# Designing a minibinder for a Bradyrhizobium transcriptional regulator

The target is a transcriptional regulator from an unclassified Bradyrhizobium, or possibly one domain of it.

Target sequence: LYRHFPTREDLFEAVYRREVEQLSELAEHLRSAKDPALRRARICYDHLAGDLGVQMLDSLRERNLVRQKKQDIELTAEGERFLAKHLQISPDMLSHPRRPVCKACLDWSERRHHLAGTLGAAMMQRFAELKWAARDATPGSRVVNFTRTGEKQFAALFGNGKD

Starting binder: QSEEELKNKEKLKEAYEKALLYLKLGDPIMFMDYYNEFEQRAQYDFGISDEDFDDFEDLELDEEEEEELDEGIAKQMKKILKKILN

Co-folded model of the target and the binder:
């Protein structure tokens, strides 16, 4: 029986499966000790991850603002207009010689994807500039804290219709 | 080497070390975040390709063996890091 990993996603799946199996015997007690703030919103490199990061990408897809085919994500014309109107992100702000505009990044907490690429970074930067969100001040923390205004504005743009 | 390139290498090494730490500690959320950071820094700052990251045929993961998943992941990251630093 061979153990080889043709892709990084295969490696991540193996790590995930192992951690789930190891925690199953302790599951009920230890799950309540996990940090809900970390799972809700955190920084992954330079873009939004966690439940809110996944929600954001899902919303963009459902509204045809991006088009996704596996890990190929492209910004649509409607998406460009949306970003310019609501977040003041224009296409020229997204150019990079080696980094794609949109990239799907696997989010561990839900085995779903959040948005990476220059767009993901630009959106995270705009949330900070608008004072919707900020990285937690605790040294070493990856938690992203949303302000009350940021939660409302984020939900208005990327929520399931709850204003 | 430019000052920016040296800082990028330092951040890459930090992501590498943190990913290994959390892999060893069994914290999958933190491991994955730092691995994703390592990957993205390697690709965007240093031009490492998806193919370079997906090339596991050079690893010493013995397919039927006692070698642990963690050792395979660590060898992959070290191979990438060596390619960038040298």
């Amino acid at each position: 029986l061979y153990r080889h990993f043709p892709t990084r996603e295969d490696l991540f799946e193996a790590v995930y499966r192992r951690e789930v199996e190891q925690l199953s015997e302790l599951a009920e007690h230890l799950r309540s000790a996990k940090d809900p703030a970390l799972r809700r919103a955190r920084i992954c490199y330079d873009h939004l991850a966690g439940d809110l990061g996944v929600q954001m990408l899902d919303s963009l897809r459902e509204r045809n603002l991006v088009r996704q085919k596996k890990q190929d994500i492209e910004l649509t014309a409607e998406g460009e207009r949306f970003l310019a109107k609501h977040l003041q992100i224009s296409p020229d702000m997204l150019s990079h010689p080696r980094r794609p505009v949109c990239k799907a990044c696997l989010d561990w907490s839900e085995r779903r994807h959040h948005l990476a690429g220059t767009l993901g970074a630009a959106m995270m930067q705009r949330f900070a500039e608008l004072k919707w969100a900020a990285r937690d001040a605790t040294p070493g923390s990856r938690v992203v804290n949303f302000t009350r205004t940021g939660e409302k504005q984020f939900a208005a743009l990327f929520g399931n219709g709850k204003d | 080497q430019s000052e920016e390139e040296l800082k990028n290498k330092e951040k890459l090494k930090e992501a590498y070390e943190k990913a290994l730490l959390y892999l060893k500690l069994g914290d999958p959320i933190m491991f994955m975040d730092y691995y994703n950071e390592f990957e993205q820094r390697a690709q965007y700052d240093f031009g490492i390709s998806d193919e370079d990251f997906d090339d596991f045929e050079d690893l010493e993961l013995d397919e039927e063996e006692e070698e642990e998943l963690d050792e395979g992941i660590a060898k992959q990251m070290k191979k990438i890091l060596k390619k960038i630093l040298n």

Every structure and binding outcome here is a computer prediction, not a laboratory measurement.

## The second helix and its surroundings

What happens when the binder's leucine 25, in the first helix, is changed to serine and tyrosine 34, in the second, to phenylalanine? The design is predicted to bind better, and it becomes the parent, the design on which the next mutations are made. Neither leucine nor serine at 25 holds a lasting contact with the target. Phe34 lies against the target's Arg142 as tyrosine did, so that contact needs no hydroxyl. Neither mutation can be credited alone.

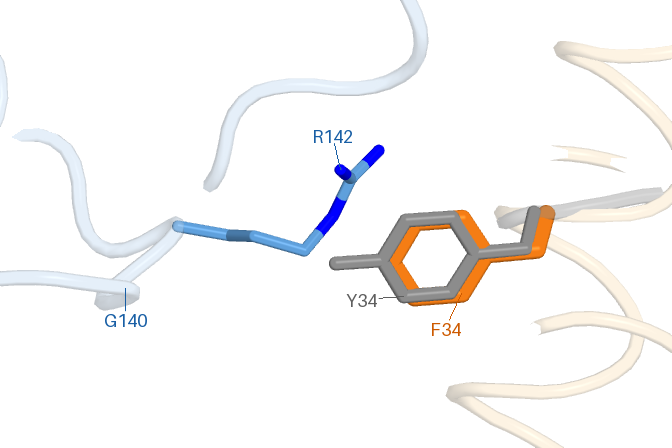
Tyrosine 34 to phenylalanine near the target's Gly140 and Arg142, with the old side chain gray, the new one orange and target residues blue. Dashes in these pictures mark polar contacts in a single prediction; the text follows the consensus of the predictions, so the two can differ.

Can tyrosine 35, next along the helix, be changed to methionine? Predicted binding is far worse, and the parent stands. Tyr35 rests against the target's Arg8 and Phe12, whereas methionine keeps only Phe12. The binder's Phe31 also loses the target's Phe12 and Val15, and its Glu39 loses Arg8, although its Ile29 gains Ser32 and Ser109. A broad, rigid ring probably supports this patch better than a slim, flexible chain.

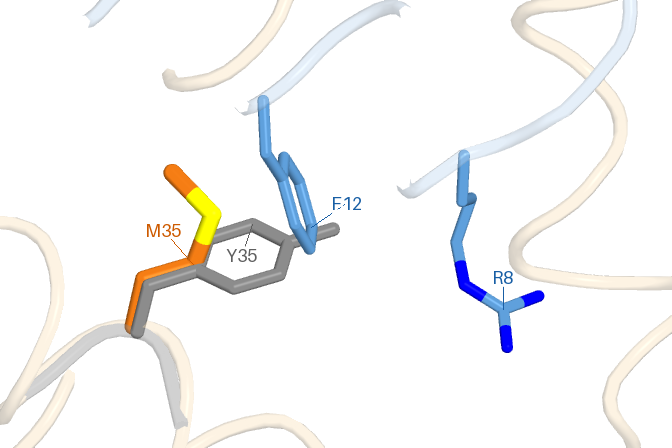
Tyrosine 35 to methionine, with the target's Arg8 and Phe12.

What does aspartate 54 to isoleucine do in the loop after the second helix? The variant is predicted to bind better and becomes the parent. Asp54 touches the target's Thr7 and forms a salt bridge and a backbone hydrogen bond with Arg8, but it also lies near the like-charged Glu9. Ile54 has no stable partner. The binder repositions, its Ile29 gaining the target's Ser109 while its Pro28 leaves Glu19 and its Phe31 leaves Phe12 and Val15. Relief of repulsion or the new placement may help, but the contacts do not settle why.

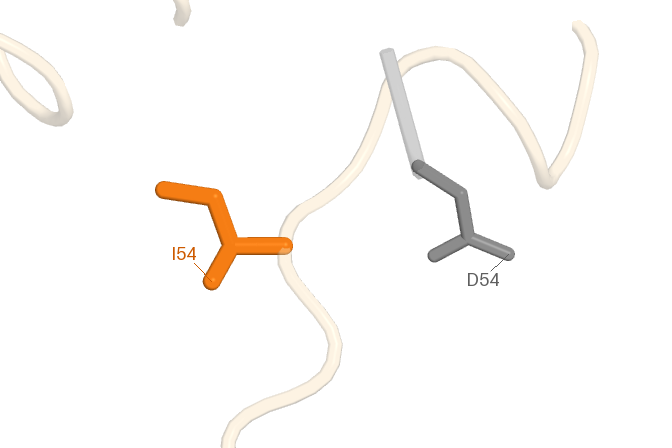
Aspartate 54 to isoleucine, with the old binder laid onto the new pose and no target residue near enough to draw.

How does the binder fare with asparagine 8 to arginine in its first helix and glutamate 39 to lysine in its second? It is predicted to bind worse, so both are dropped. Position 8 stays clear of the target, and Lys39 only grazes the target's Gln71 where glutamate had no lasting contact. Elsewhere, the binder's Glu37 loses its salt bridge to Arg142 and its Tyr44 parts from the target's Tyr45. Added positive charge may suit this arginine-rich surface poorly, though the two mutations cannot be separated.

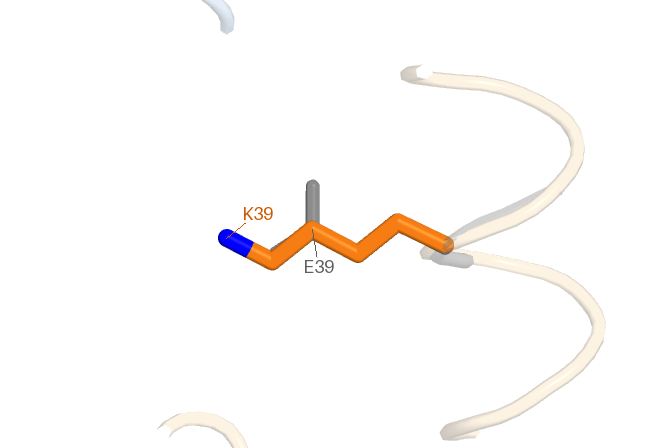
Glutamate 39 to lysine, with the old binder laid onto the new pose and no target residue close enough to show.

## The face toward the target's Trp108, Cys105 and Tyr45

Does asparagine 36 to histidine, midway along the second helix, make a difference? The prediction is for worse binding, and Asn36 stays. Both side chains touch the target's Cys105 and hydrogen bond to the backbone of its Leu106, so the contacts offer no explanation. The binder does move, perhaps because the larger ring needs more room against this strand.

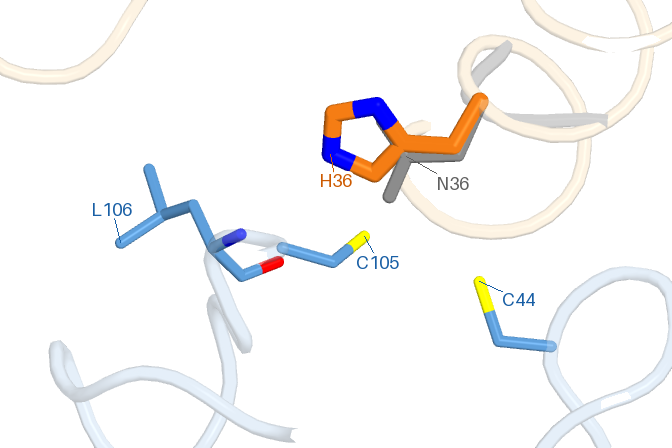
Asparagine 36 to histidine beside the target's Cys44, Cys105 and Leu106, with the old binder laid onto the new pose.

What about proline 28 to isoleucine, at the start of that helix? This mutant is predicted to bind worse and is set aside. Isoleucine meets the target's Trp108 just as proline does, but the binder sits differently. Proline fits well at the beginning of a helix and stacks readily on aromatic rings, so its shape may matter more than hydrophobicity alone.

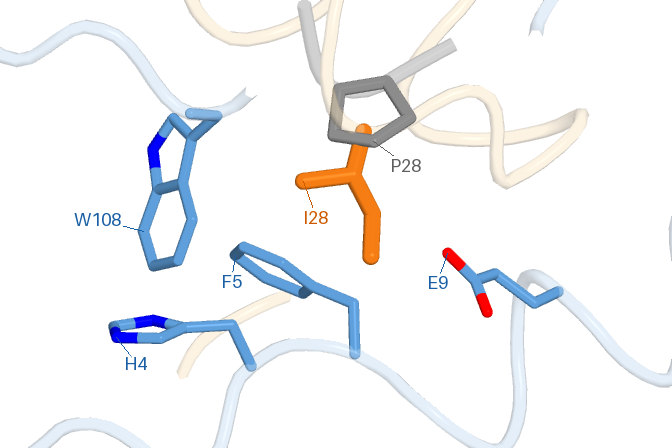
Proline 28 to isoleucine, with the target's His4, Phe5, Glu9 and Trp108.

What follows from isoleucine 29 to valine and tyrosine 44 to lysine, at opposite ends of the helix? The pair is predicted to bind far worse, and the parent is kept. In the parent, Ile29 nestles against the target's Ala33, Arg42 and Ser109. Tyr44 lies against the target's Tyr45, Arg99 and Pro100, and makes a backbone hydrogen bond with Arg98. The variant cannot be placed reliably, so its contacts are unknown. Valine shortens one anchor and lysine swaps a ring for a positive charge near arginines; either or both could be responsible.

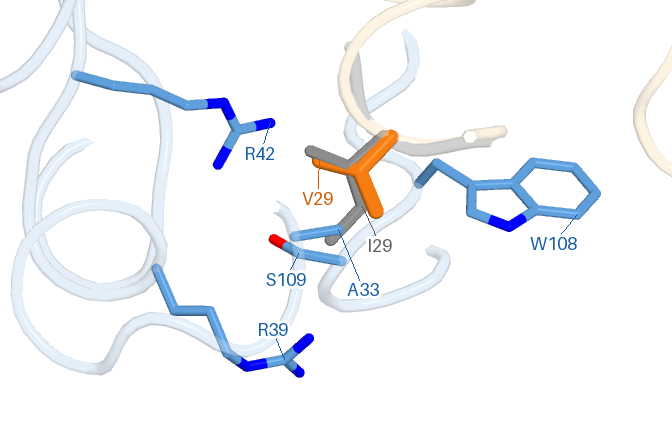
Isoleucine 29 to valine, laid onto the parent's pose among the target's Ala33, Arg39, Arg42, Trp108 and Ser109.

How is methionine 32 to arginine received, a turn beyond Pro28? Binding is predicted to be worse, so methionine remains. Met32 touches the target's Leu106 and Trp108, while arginine keeps only Trp108 and brings its charge close to the target's Arg111. As the binder resettles, its Pro28 loses Trp108, though its Phe56 reaches that ring and its Met30 meets Ala33. Repulsion and lost hydrophobic contact are plausible causes.

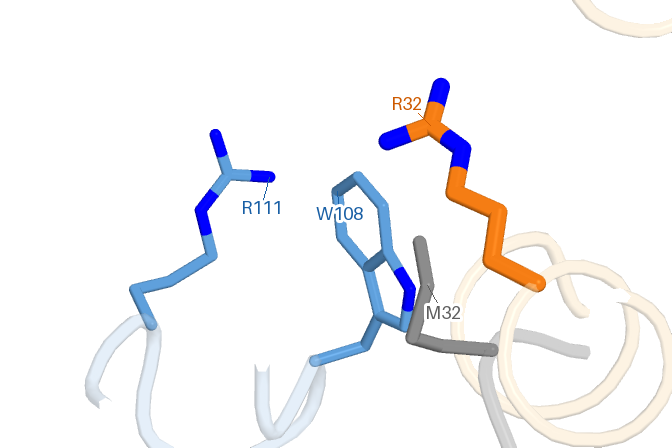
Methionine 32 to arginine near the target's Trp108 and Arg111, with the old binder laid onto the new pose.

Where does glutamine 40 to serine, farther along the helix, lead? It leads to worse predicted binding and is not retained. Serine still touches the target's Tyr45, but the binder slips, losing the hydrogen bond from its Asn36 to the Leu106 backbone and the contact between its Tyr44 and Tyr45. Glutamine's length may help hold the helix where its neighbours can reach their partners.

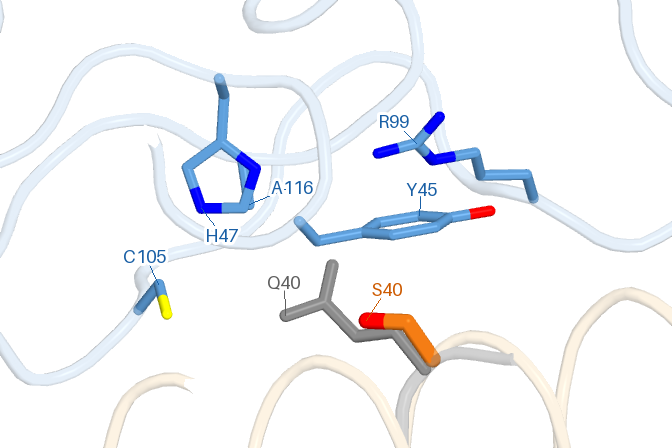
Glutamine 40 to serine, with the target's Tyr45, His47, Arg99, Cys105 and Ala116.

And if phenylalanine 34 to tyrosine is combined with glutamine 40 to glutamate? The combination is predicted to bind worse, leaving the parent unchanged. Tyr34 adds a hydrogen bond to its contact with the target's Arg142. Glu40 keeps the target's Tyr45 and forms a salt bridge with Arg99, but approaches the negative Asp46. The binder moves, and its Asn36 picks up Cys44. Repulsion from Asp46 might outweigh the new bonds, although this step cannot assign the loss to either mutation.

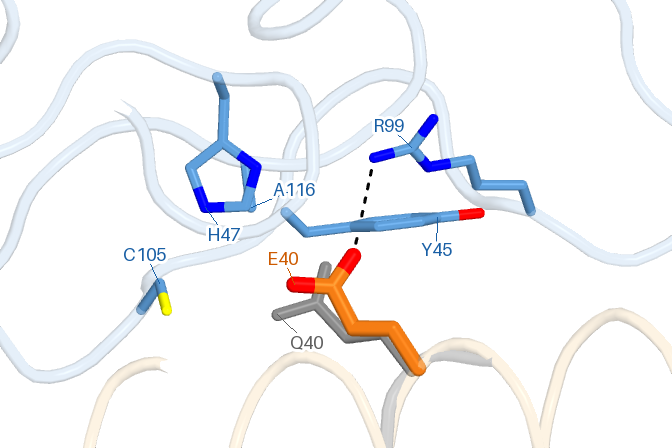
Glutamine 40 to glutamate, with the target's Tyr45, His47, Arg99, Cys105 and Ala116.

What is the effect of phenylalanine 34 to glutamine? Predicted binding becomes far worse, and Phe34 is retained. Glutamine hydrogen bonds to the target's Arg142 but no longer lies against it, and the binder changes position. An aromatic face can stack on arginine's flat, charged group, and a hydrogen bond appears to be a poor substitute here.

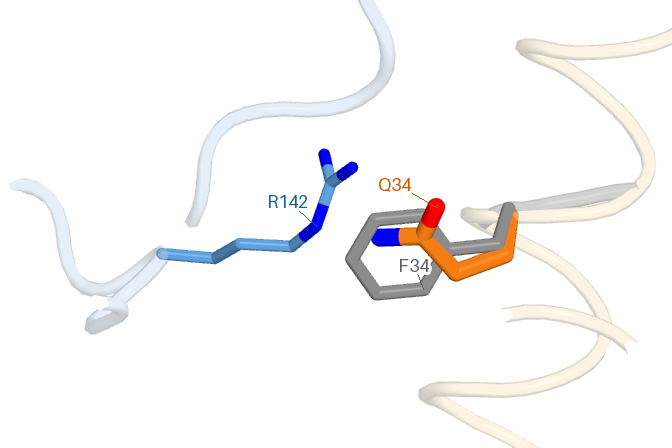
Phenylalanine 34 to glutamine beside the target's Arg142, with the old binder laid onto the new pose.

## The third helix, the connecting loop and the rim

What comes of aspartate 70 to phenylalanine, in the third helix? This design is predicted to bind better and takes over as the parent. Asp70 has no lasting contact in the previous parent, whereas Phe70 reaches the target's Trp108. The binder settles into a new position where its Glu39 forms a salt bridge with the target's Lys103, its Gln40 touches that lysine, and its Phe56 meets Leu106. The ring probably helps by covering more of the tryptophan, and the accompanying contacts may contribute too.

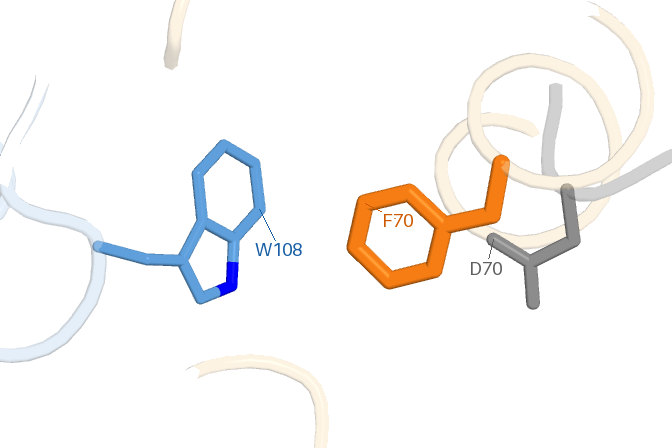
Aspartate 70 to phenylalanine beside the target's Trp108, with the old binder laid onto the new pose.

Does aspartate 50 to glutamate, in the connecting loop, change anything? The variant is predicted to bind about as well as the parent and is not carried forward. The longer side chain forms a salt bridge with the target's Lys103, which Asp50 does not, while the binder's Leu59 loses a backbone hydrogen bond to the target's Arg111. These may offset each other, or both may count for little.

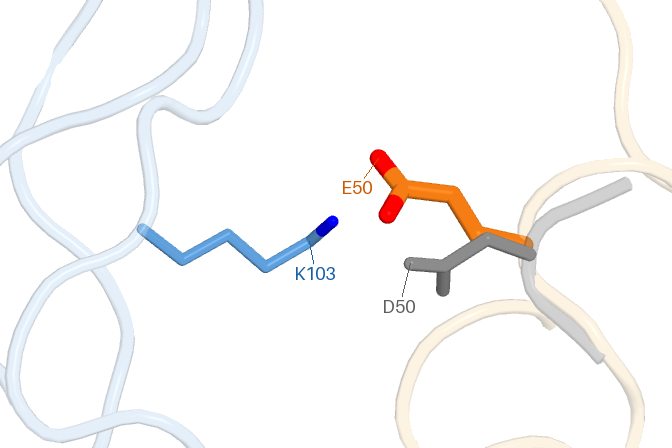
Aspartate 50 to glutamate, with the target's Lys103.

How does phenylalanine 34 to tyrosine perform on its own? Predicted binding is essentially unchanged, so phenylalanine stays. Tyrosine keeps the ring against the target's Arg142 and adds a hydrogen bond, while the binder's Leu59 again loses its bond to Arg111. Set beside the glutamine result, this suggests that the ring matters and the hydroxyl is optional. It also casts suspicion on Glu40 in the earlier pair, though that step had a different parent.

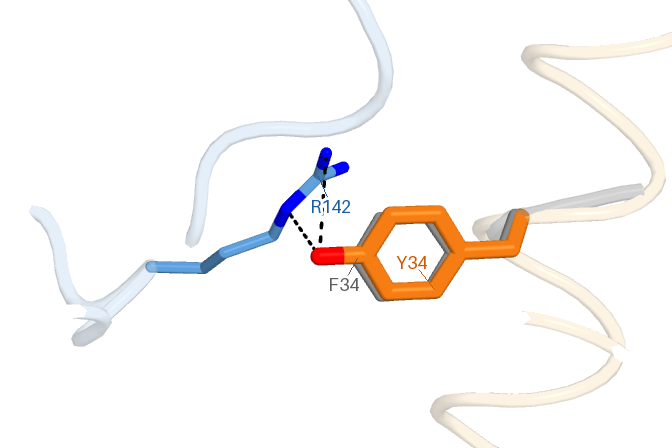
Phenylalanine 34 to tyrosine, with the target's Arg142.

What results from proline 28 to isoleucine together with glutamate 39 to tyrosine? The double mutant is predicted to bind worse and is discarded. Ile28 still meets the target's Trp108, but Tyr39 gives up the salt bridge and merely brushes the target's Gln71 and Lys103. The binder's Gln40 also loses Lys103, although its Asp50 pairs with that lysine and its Asn36 gains Cys44. Because Ile28 is unfavorable alone in an earlier parent, Tyr39 need not be the cause.

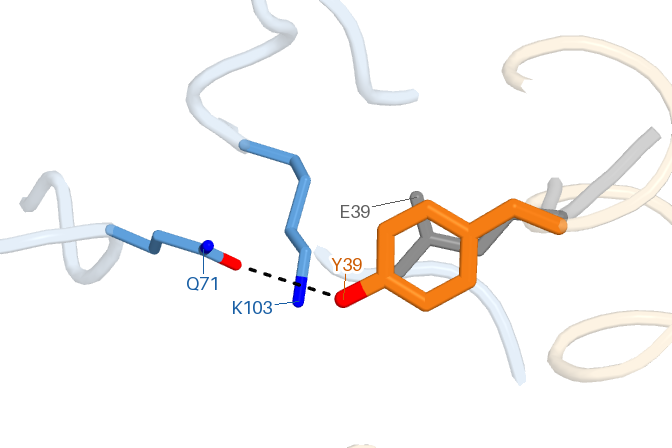
Glutamate 39 to tyrosine, with the target's Gln71 and Lys103.

Does it matter if aspartate 52, also in the loop, is changed to glutamate? Binding is predicted to stay about the same, and the parent carries on. Neither residue engages the target steadily, and the charge is preserved, so the extra length probably has nothing to act on.

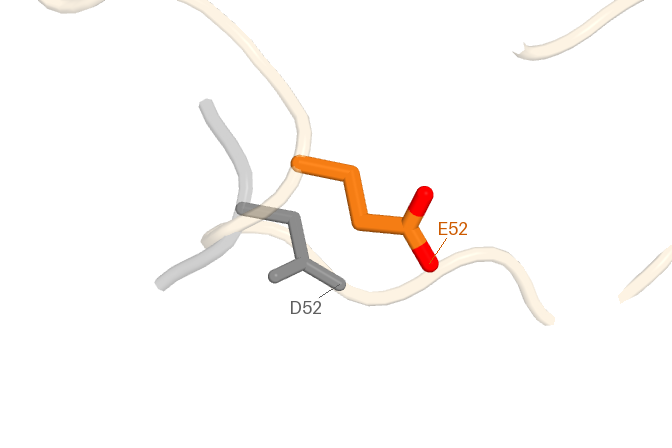
Aspartate 52 to glutamate, with no target residue near enough to draw.

What do glutamate 39 to lysine and phenylalanine 70 to leucine do together? They are predicted to make binding worse, and neither is kept. Lys39 loses the salt bridge to the target's Lys103, and Leu70 fails to hold Trp108. The binder's Gln40 trades Lys103 for a hydrogen bond to Arg99, and its Tyr44 leaves Tyr45. New contacts from its Ile29 to Ala33 and its Asp50 to Lys103 apparently do not compensate. Each mutation removes an interaction, so their shares are unknown.

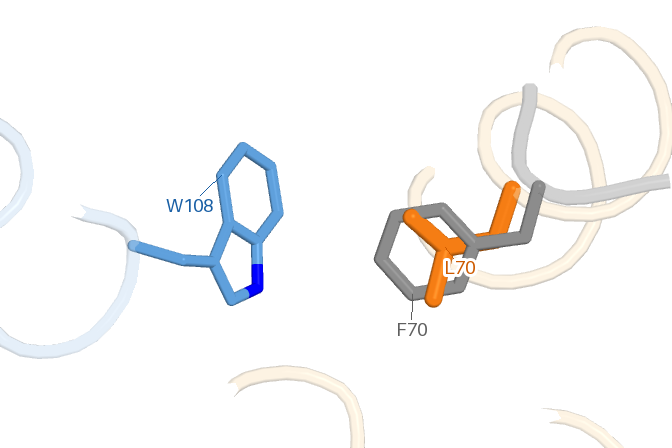
Phenylalanine 70 to leucine, with the target's Trp108.

## The interface as a whole

The best design carries leucine 25 to serine, tyrosine 34 to phenylalanine, aspartate 54 to isoleucine and aspartate 70 to phenylalanine. It is predicted to bind far better than the starting binder, and its interface is modelled with confidence.

Its sequence: QSEEELKNKEKLKEAYEKALLYLKSGDPIMFMDFYNEFEQRAQYDFGISDEDFIDFEDLELDEEEEEELFEGIAKQMKKILKKILN

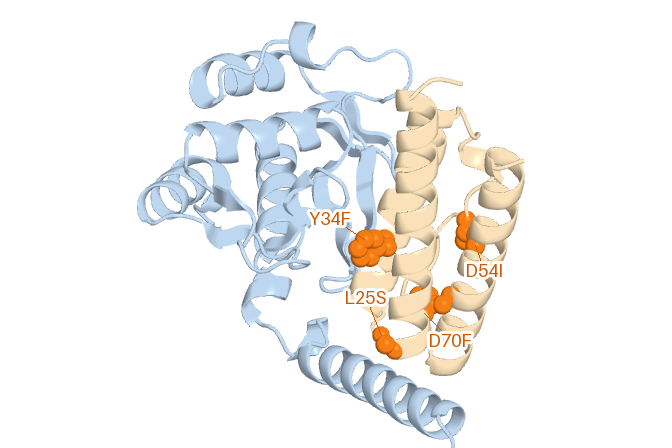
The final complex, with the target pale blue, the binder pale orange and the side chains that differ from the start as orange spheres.

The predictions favor a binder whose second helix carries most of the interface. Around the target's Trp108 they favor nonpolar side chains: the binder's Pro28 and Met32, joined by Phe70 from the third helix. The target's Arg142 calls for an aromatic ring at binder position 34, either phenylalanine or tyrosine. The binder's Asn36 suits the target's Leu106 backbone, and its long, neutral Gln40 suits Tyr45. Tyr35 is strongly preferred to methionine in the early pose where it is tested. The binder's Ile29 and Tyr44 are worth keeping, though they are only tested together.

In the final model, the binder's Asp33, Glu37, Glu39 and Glu66 pair with the target's Arg42, Arg142, Lys103 and Arg111, respectively, but none of these acids is tested alone. Acid is not favored everywhere, since isoleucine is preferred to aspartate at binder position 54.

The predictions argue against arginine at binder position 32, isoleucine at 28, histidine at 36 and serine at 40, and more tentatively against lysine at 39 and glutamate at 40. They also warn against giving up an aromatic contact for a hydrogen bond, or assuming that an extra salt bridge will improve binding.